# Designing a minibinder against a Ligilactobacillus minor capsid protein

Target, the minor capsid protein (possibly a single domain of it): MSITVKTDLSGLRTTKKRLQAAQYNLGNQIMSDMDQFVPYKAGHLSGSAHLKRVGDGKFTVSYTTPYARKQFYGVGIKNHTRTVHPMATSRWDLAAKSRYMNDWVHAFQKGVLK

Starting binder: EDLVRVIVKVDDENAVREIRAEAARYFTEQSYEDGNLVLTVSLLNAFLASFRLKDFLYERFPDDYKGPPPNTISIDLSNQ

Predicted starting complex, target first:
Amino acid sequence: MSITVKTDLSGLRTTKKRLQAAQYNLGNQIMSDMDQFVPYKAGHLSGSAHLKRVGDGKFTVSYTTPYARKQFYGVGIKNHTRTVHPMATSRWDLAAKSRYMNDWVHAFQKGVLK
Amino acid sequence: EDLVRVIVKVDDENAVREIRAEAARYFTEQSYEDGNLVLTVSLLNAFLASFRLKDFLYERFPDDYKGPPPNTISIDLSNQ
């Protein structure tokens, strides 16, 4: 079976521009909050982070080093280097979510109320 | 009031029952027709509601949910 979710933003009074700005600001906050959990040796992984637009009002945080996927899922990595980022981990998105989710909700709400 | 519509495409009777139960925590159900579960939520609450729904789908239906992981984060890499 296939389960999909689509979001329909048509008919909103809030302008497309304001909504996109709120999402962009939220994406930057998510990227910043995740950084402390991103494995850091020479800083290439952390430094590759940027927001990428992936459709109508959607942004993703992207990491563009050759080994980002391996580090993200932790394949073959028993211990992360933690000298610069003491909380470095695989699935740094989940680590940040567990700590900052309420802040992200608040940031989005403020953004759409501007 | 700004309302966001969220449409869940799901045709399995047991899956629909579970999704409805979870969605009722955050959304108002508008309809379920032809495998389309139509939900609404205020724009103010849309991020939280959408995040919770996708989190549930990813956790409960990992083999069937065809969306991104619940955090909307992607690794765009390997072919750089």

All structures and binding outcomes here are computational estimates, and none has been measured.

## Helix 2 and the loops beyond it

Problem: If we introduce V6D and F47Y into the starting binder, our first parent sequence, does predicted binding go down?

Solution: Yes, it drops sharply, and no reliable complex is modelled. In the parent, F47 on helix 2 nestles among the target's L26, M101, W104, V105 and F108, while V6 on strand 1 only grazes the target. Tyrosine may push a hydroxyl into that oily pocket, or aspartate may destabilize the strand, but this mutant cannot separate the two.

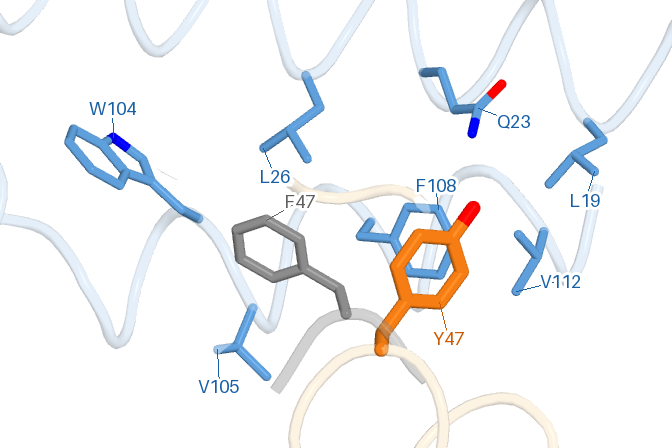
F47Y near target L26, W104, V105 and F108, with the mutant overlaid on the parent's pose; the old side chain is gray, the new one orange and target residues blue. Only one of the repeated predictions is pictured each time, with dashes for its possible hydrogen bonds; a bond that most other predictions lack is treated as absent in the text.

Problem: Suppose the binder carries L48N and K66R. What happens to its predicted binding?

Solution: Probably little changes, so the parent sequence stays. N48 on helix 2 still touches target V105. In the loop, R66 gives up target S2 but keeps the contact with T4 and the backbone hydrogen bond to I3, which needs no particular side chain.

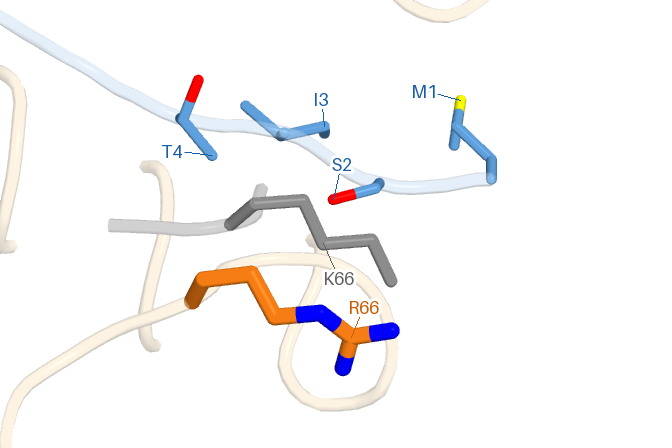
K66R beside target M1, S2, I3 and T4.

Problem: Are Y58R and N79D tolerated without loss of predicted affinity?

Solution: Yes, and predicted affinity even improves, so both edits enter the parent sequence. Position 58 on helix 2 has no lasting contact with the target as either residue, and D79, near the binder's C-terminus, only brushes target T7. The contacts do not explain the gain.

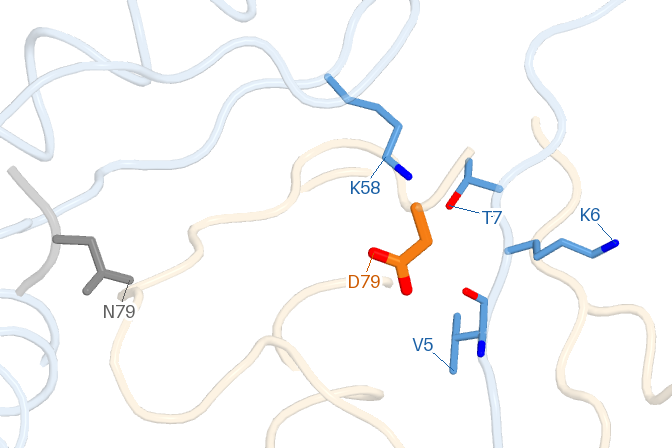
N79D near target V5, K6, T7 and K58, with the previous binder overlaid on the new pose.

Problem: Is the mutant with F51E and T72G predicted to bind the target worse?

Solution: No, better, and it becomes the parent sequence. F51 on helix 2 lies against target K97 and M101. E51 keeps both contacts and adds a salt bridge and a backbone hydrogen bond with K97, so an acid plausibly suits this spot. Binder R52 also reaches target M101, though binder R58 now sits near the like charges of target R91 and K97. Loop position 72 hardly meets the target before or after, but glycine's flexibility may share the credit.

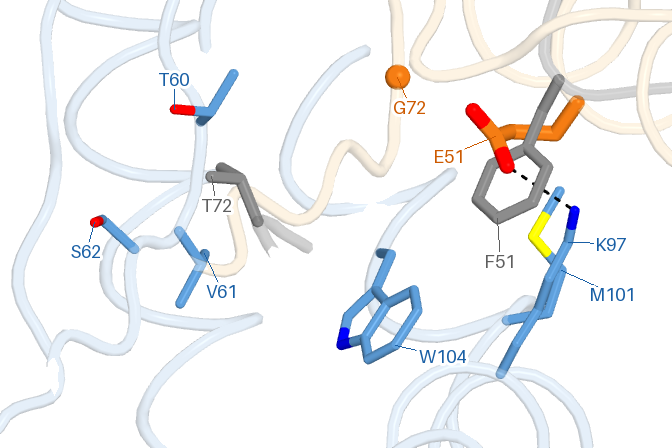
F51E and T72G with target T60, V61, S62, K97, M101 and W104.

## The binder's strands and their neighbours

Problem: With A24S and S78D, does the modelled binder become less sticky toward the target?

Solution: No, it is predicted to be about equally sticky, and neither edit is kept. Position 24 on helix 1 stays clear of the target. D78, just past strand 4, retains serine's backbone hydrogen bond to target Y63 and its contact with T64.

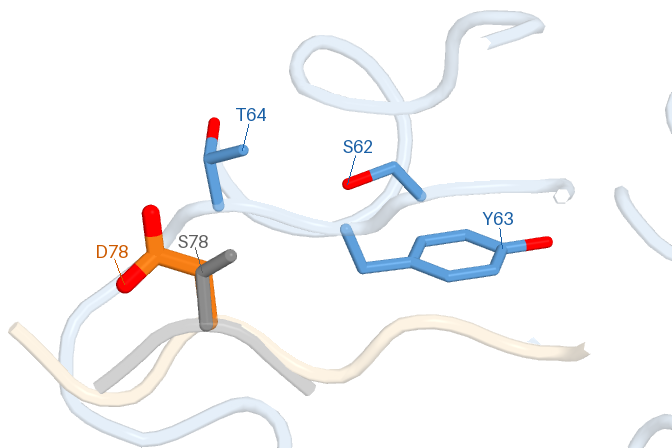
S78D beside target S62, Y63 and T64.

Problem: What is the net effect on predicted binding when the parent sequence takes R5T and I19V?

Solution: Essentially none, and the parent stands. T5 on strand 1 loses arginine's salt bridge to target D8 but keeps the backbone hydrogen bond, suggesting that strand pairing matters more here than charge. On helix 1, V19 gives up only a faint touch on target I3.

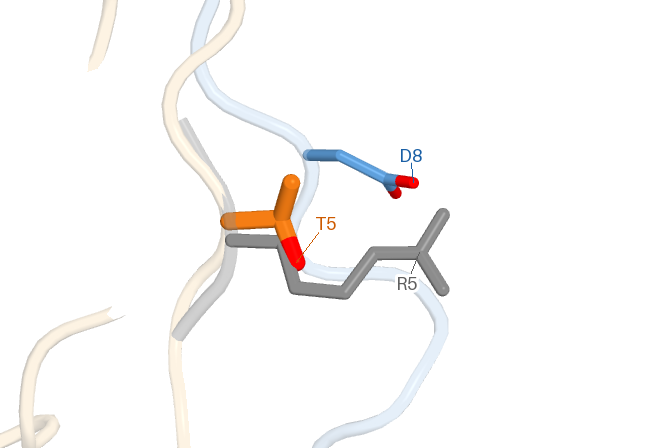
R5T beside target D8.

Problem: If we introduce R5N and D76W, does predicted binding go down?

Solution: No, it holds steady, and the parent is unchanged. N5 also preserves the backbone bond to target D8. On strand 4, D76 has a salt bridge to target K52 and hydrogen bonds to V61, S62 and Y63, whereas W76 merely skims T60. The contacts leave it unclear why so large a loss costs so little.

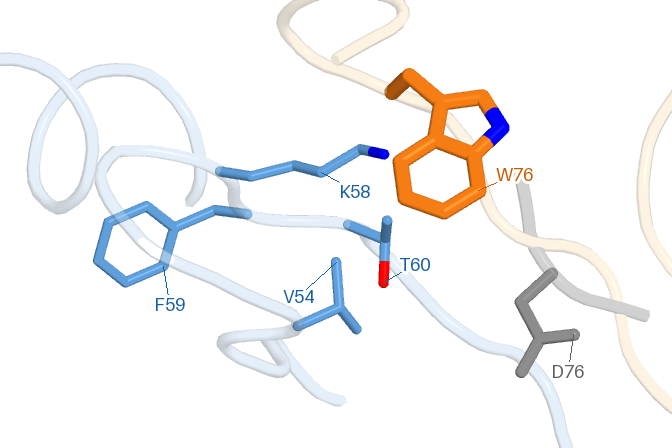
D76W near target V54, K58, F59 and T60, with the parent overlaid on the mutant's pose.

## Helix 2, strand 1 and the surrounding loops

Problem: Suppose F47M and F61Y are introduced. What happens to predicted binding?

Solution: It probably weakens, so both edits are dropped. M47 still meets target L26, W104, V105 and F108 but no longer reaches M101, while loop residue Y61 keeps phenylalanine's contacts with target M1 and I3. The likelier cause is that slender methionine fills the pocket less well than a ring.

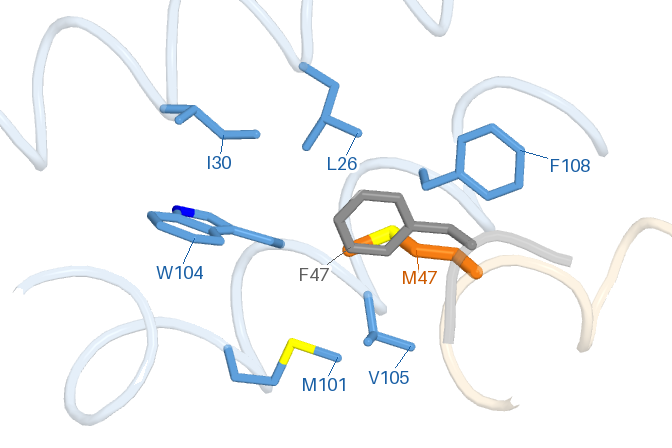
F47M among target L26, I30, M101, W104, V105 and F108.

Problem: Are K9E and S78D tolerated without loss of predicted affinity?

Solution: Yes, with predicted affinity about unchanged, and the parent stays. E9 on strand 1 keeps the backbone bond to target T4 and adds another hydrogen bond to it, along with a salt bridge to target K6. This time D78 loses hold of target Y63 and T64. The effects may cancel, or both may be minor.

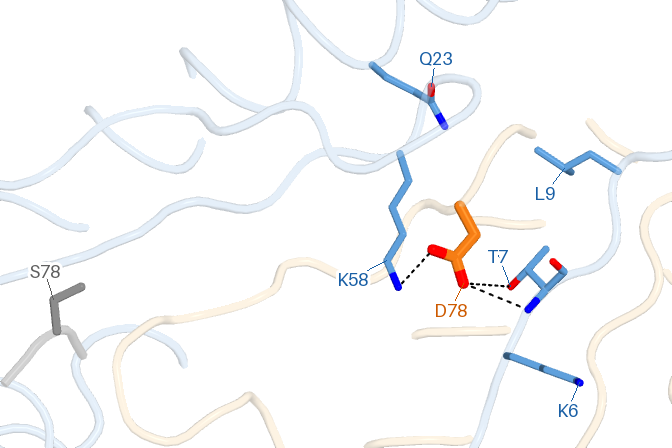
S78D with target K6, T7, L9, Q23 and K58, the parent overlaid on the mutant's pose.

Problem: Is the mutant with V8T and I73W predicted to bind worse?

Solution: Yes, far worse, and it is discarded. The binder adopts a different pose. T8 on strand 1 still touches target V5 and gains a backbone bond to K6. Loop residue I73 tucks against target I30, K97 and W104, but W73 ends up faintly touching K6 and T7 instead. Tryptophan may be too bulky for the original site, although a contribution from V8T cannot be excluded.

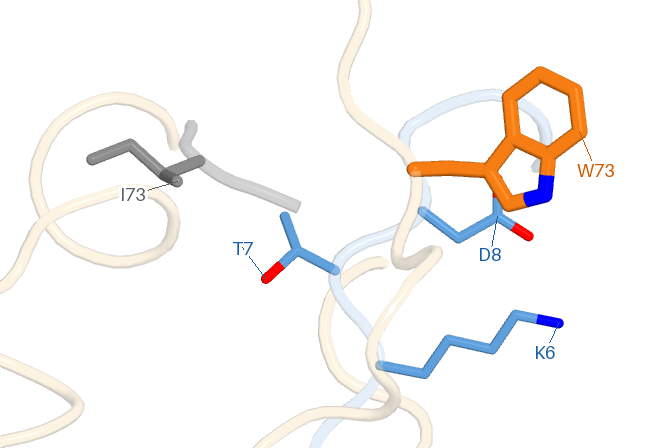
I73W near target K6, T7 and D8, with the parent overlaid on the mutant's pose.

Problem: With K9E and E51F, does the modelled binder become less sticky?

Solution: Yes, it is predicted to be less sticky, so the parent stays. E9 again pairs with target K6. The restored F51 rests against target K97, M101 and W104 but forfeits the salt bridge and hydrogen bond to K97. Since K9E did no evident harm alongside S78D, losing the acid at 51 is the likelier cause.

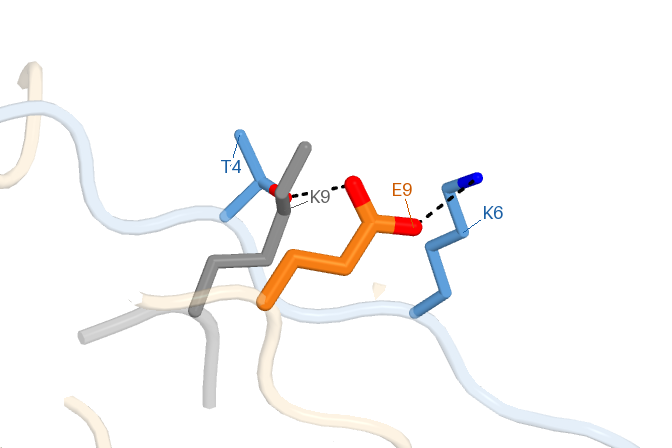
K9E beside target T4 and K6.

Problem: What is the net effect on predicted binding of R52Y and L53A?

Solution: A net loss is predicted, and neither helix 2 edit is kept. Y52 lacks arginine's contact with target M101, and A53 loses leucine's slight touch on target V5. These are modest changes, so shrinking L53 may also loosen the binder's own core.

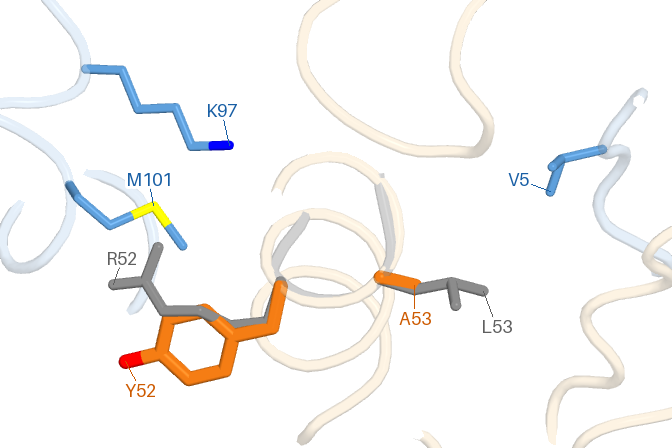
R52Y and L53A with target V5, K97 and M101.

Problem: If we introduce R5F and L43W, does predicted binding go down?

Solution: Yes, it falls steeply, and the mutant is set aside. L43 on helix 2 fits among target L12, T14, F108 and V112. W43 keeps L12 and V112 and picks up L113, but loses T14 and F108, and the pose shifts. F5 retains the backbone bond to target D8, as the tolerated T5 and N5 do, so crowding by tryptophan is the stronger suspect.

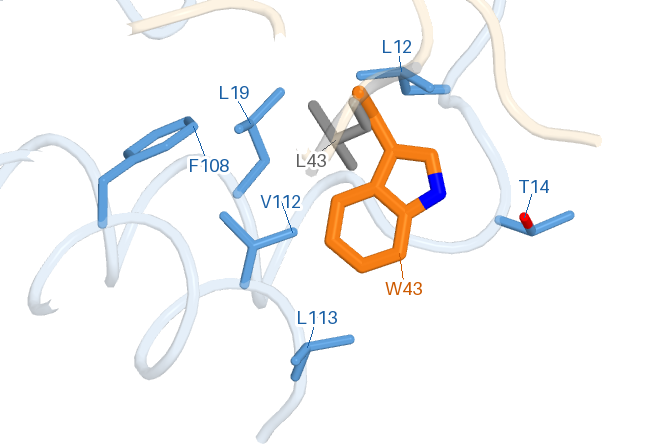
L43W among target L12, T14, L19, F108, V112 and L113.

Problem: Suppose the binder takes R5Y and F47M. What happens to predicted binding?

Solution: It probably weakens, leaving the parent in place. Y5 keeps only the backbone bond to target D8, and M47 once more misses target M101. Both mutants containing F47M fare worse, which strengthens the case against methionine without isolating it.

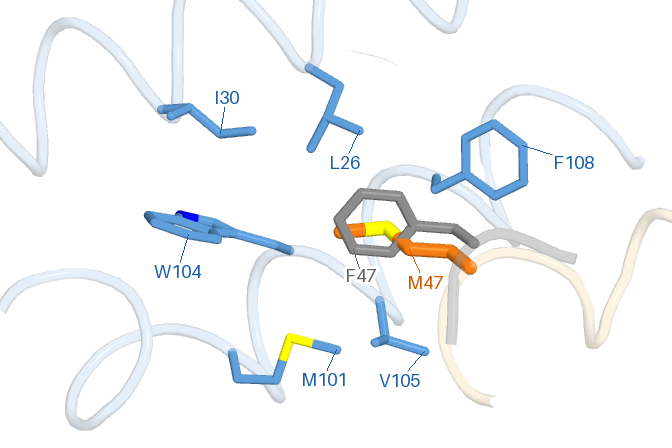
F47M with target L26, I30, M101, W104, V105 and F108.

Problem: Are D2K and E51D tolerated without loss of predicted affinity?

Solution: No, much of the predicted affinity is lost, no dependable complex emerges, and the edits are dropped. In the parent, D2 near the N-terminus lies against target L12 and R13 and hydrogen-bonds to the backbone of R13 and to T14. Lysine cannot accept those bonds and would bring a positive charge beside R13. E51D shortens the acid facing target K97, seemingly the milder change.

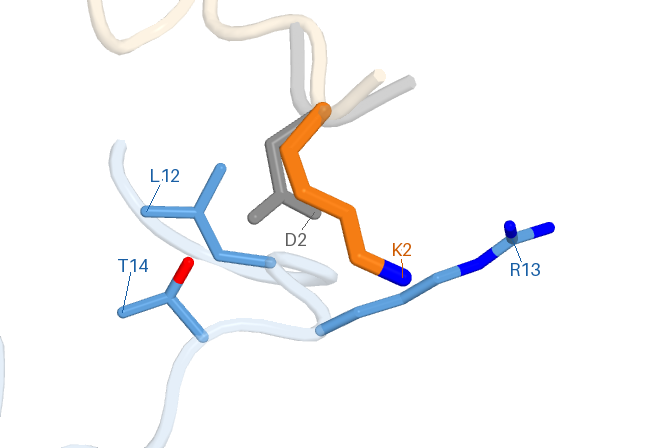
D2K near target L12, R13 and T14, with the mutant overlaid on the parent's pose.

## Strand 4 and the helices

Problem: Is the mutant with I19L and L77F predicted to bind worse?

Solution: No, about equally, and the parent remains. L19 has no persistent target contact. On strand 4, F77 keeps leucine's contacts with target A68, R69 and F72 while losing Y73, so this patch appears to accept a larger hydrophobic group.

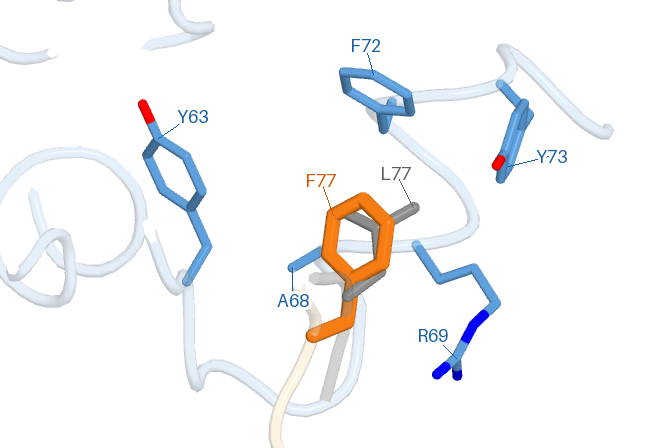
L77F beside target Y63, A68, R69, F72 and Y73.

Problem: With E51D and L77M, does the modelled binder become less sticky?

Solution: No, predicted stickiness is about the same, and neither edit is adopted. D51 loses the backbone hydrogen bond to target K97 but preserves the salt bridge and the M101 contact. M77 keeps target R69 and F72, trading A68 and Y73 for Y63. With D51 tolerated here, D2K becomes the probable cause of the earlier collapse.

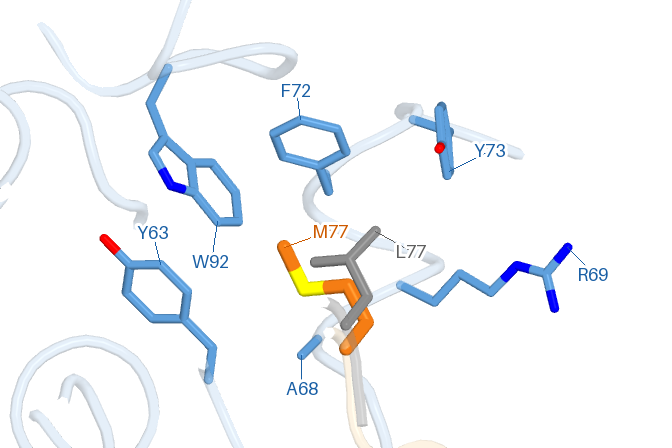
L77M among target Y63, A68, R69, F72, Y73 and W92.

Problem: What is the net effect on predicted binding of F47W and D55E?

Solution: No clear effect is predicted, so the parent stays. W47 meets the same target residues as phenylalanine, including M101, suggesting that the pocket has room for a larger ring. E55 on helix 2 maintains the salt bridge to target K97 and now leans against it, while binder E51 loses its backbone bond to that lysine.

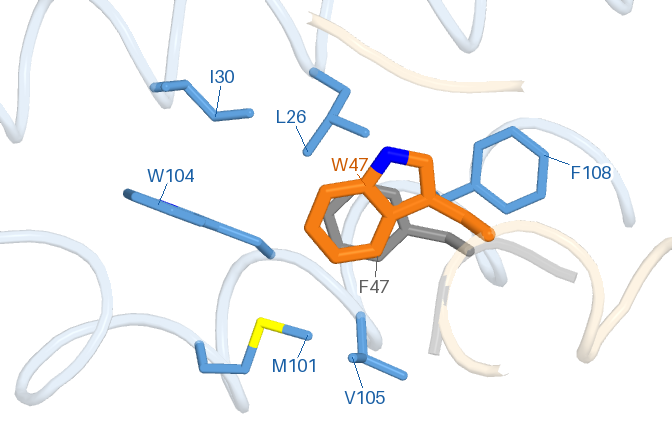
F47W among target L26, I30, M101, W104, V105 and F108.

Problem: If we introduce N45V and L48V, does predicted binding go down?

Solution: Yes, it drops heavily, and both edits are rejected. V45 cannot make asparagine's hydrogen bond to target Q109, while V48 still touches target V105. Position 48 accepts asparagine in an earlier mutant, which points toward the lost bond. However, valine is branched close to the backbone and suits helices poorly, so either edit could also disturb helix 2.

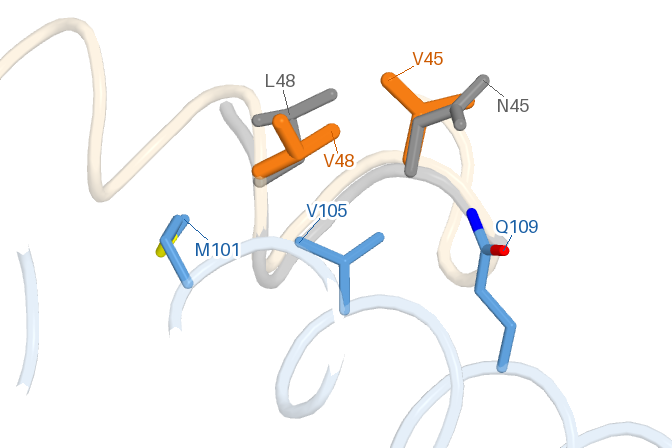
N45V and L48V with target M101, V105 and Q109.

## What this target wants from a binder

The best design carries F51E, Y58R, T72G and N79D, and is predicted to bind better than the start, with a confidently modelled interface.

Final binder: EDLVRVIVKVDDENAVREIRAEAARYFTEQSYEDGNLVLTVSLLNAFLASERLKDFLRERFPDDYKGPPPNGISIDLSDQ

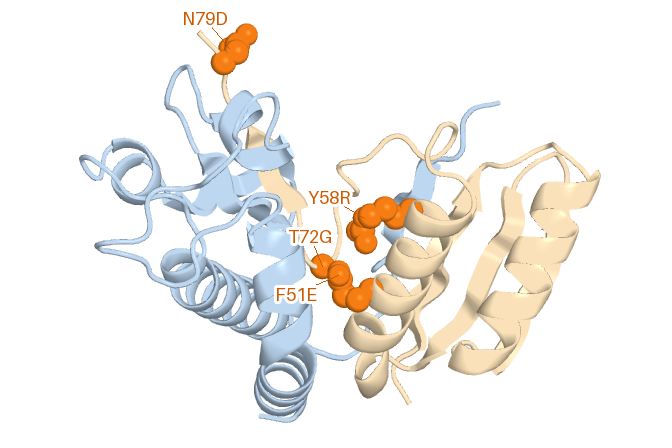
The final complex, with the target pale blue, the binder pale orange and side chains that differ from the start as orange spheres.

Because the edits come in pairs, preferences at single positions are inferences. The predictions favor a helix 2 that presents phenylalanine or tryptophan at 47 to the pocket around target L26, M101, W104, V105 and F108, with leucine at 43 against target F108 and V112. They also favor acids at binder positions 51 and 55 facing target K97, and asparagine at 45 for target Q109.

Outside that helix, they favor aspartate at binder position 2 for target R13 and T14, and isoleucine at 73 against target I30 and W104. Strand 1 pairs with the target's backbone and accepts different side chains at 5 and 9. Binder position 77 takes leucine, phenylalanine or methionine, while 76 and 78 seem forgiving.

The predictions argue against lysine at binder position 2, tryptophan at 43 or 73, methionine at 47 and a return to phenylalanine at 51. The pairs V6D with F47Y, R52Y with L53A, and N45V with L48V are also best avoided, though which edit does the damage in each remains unresolved.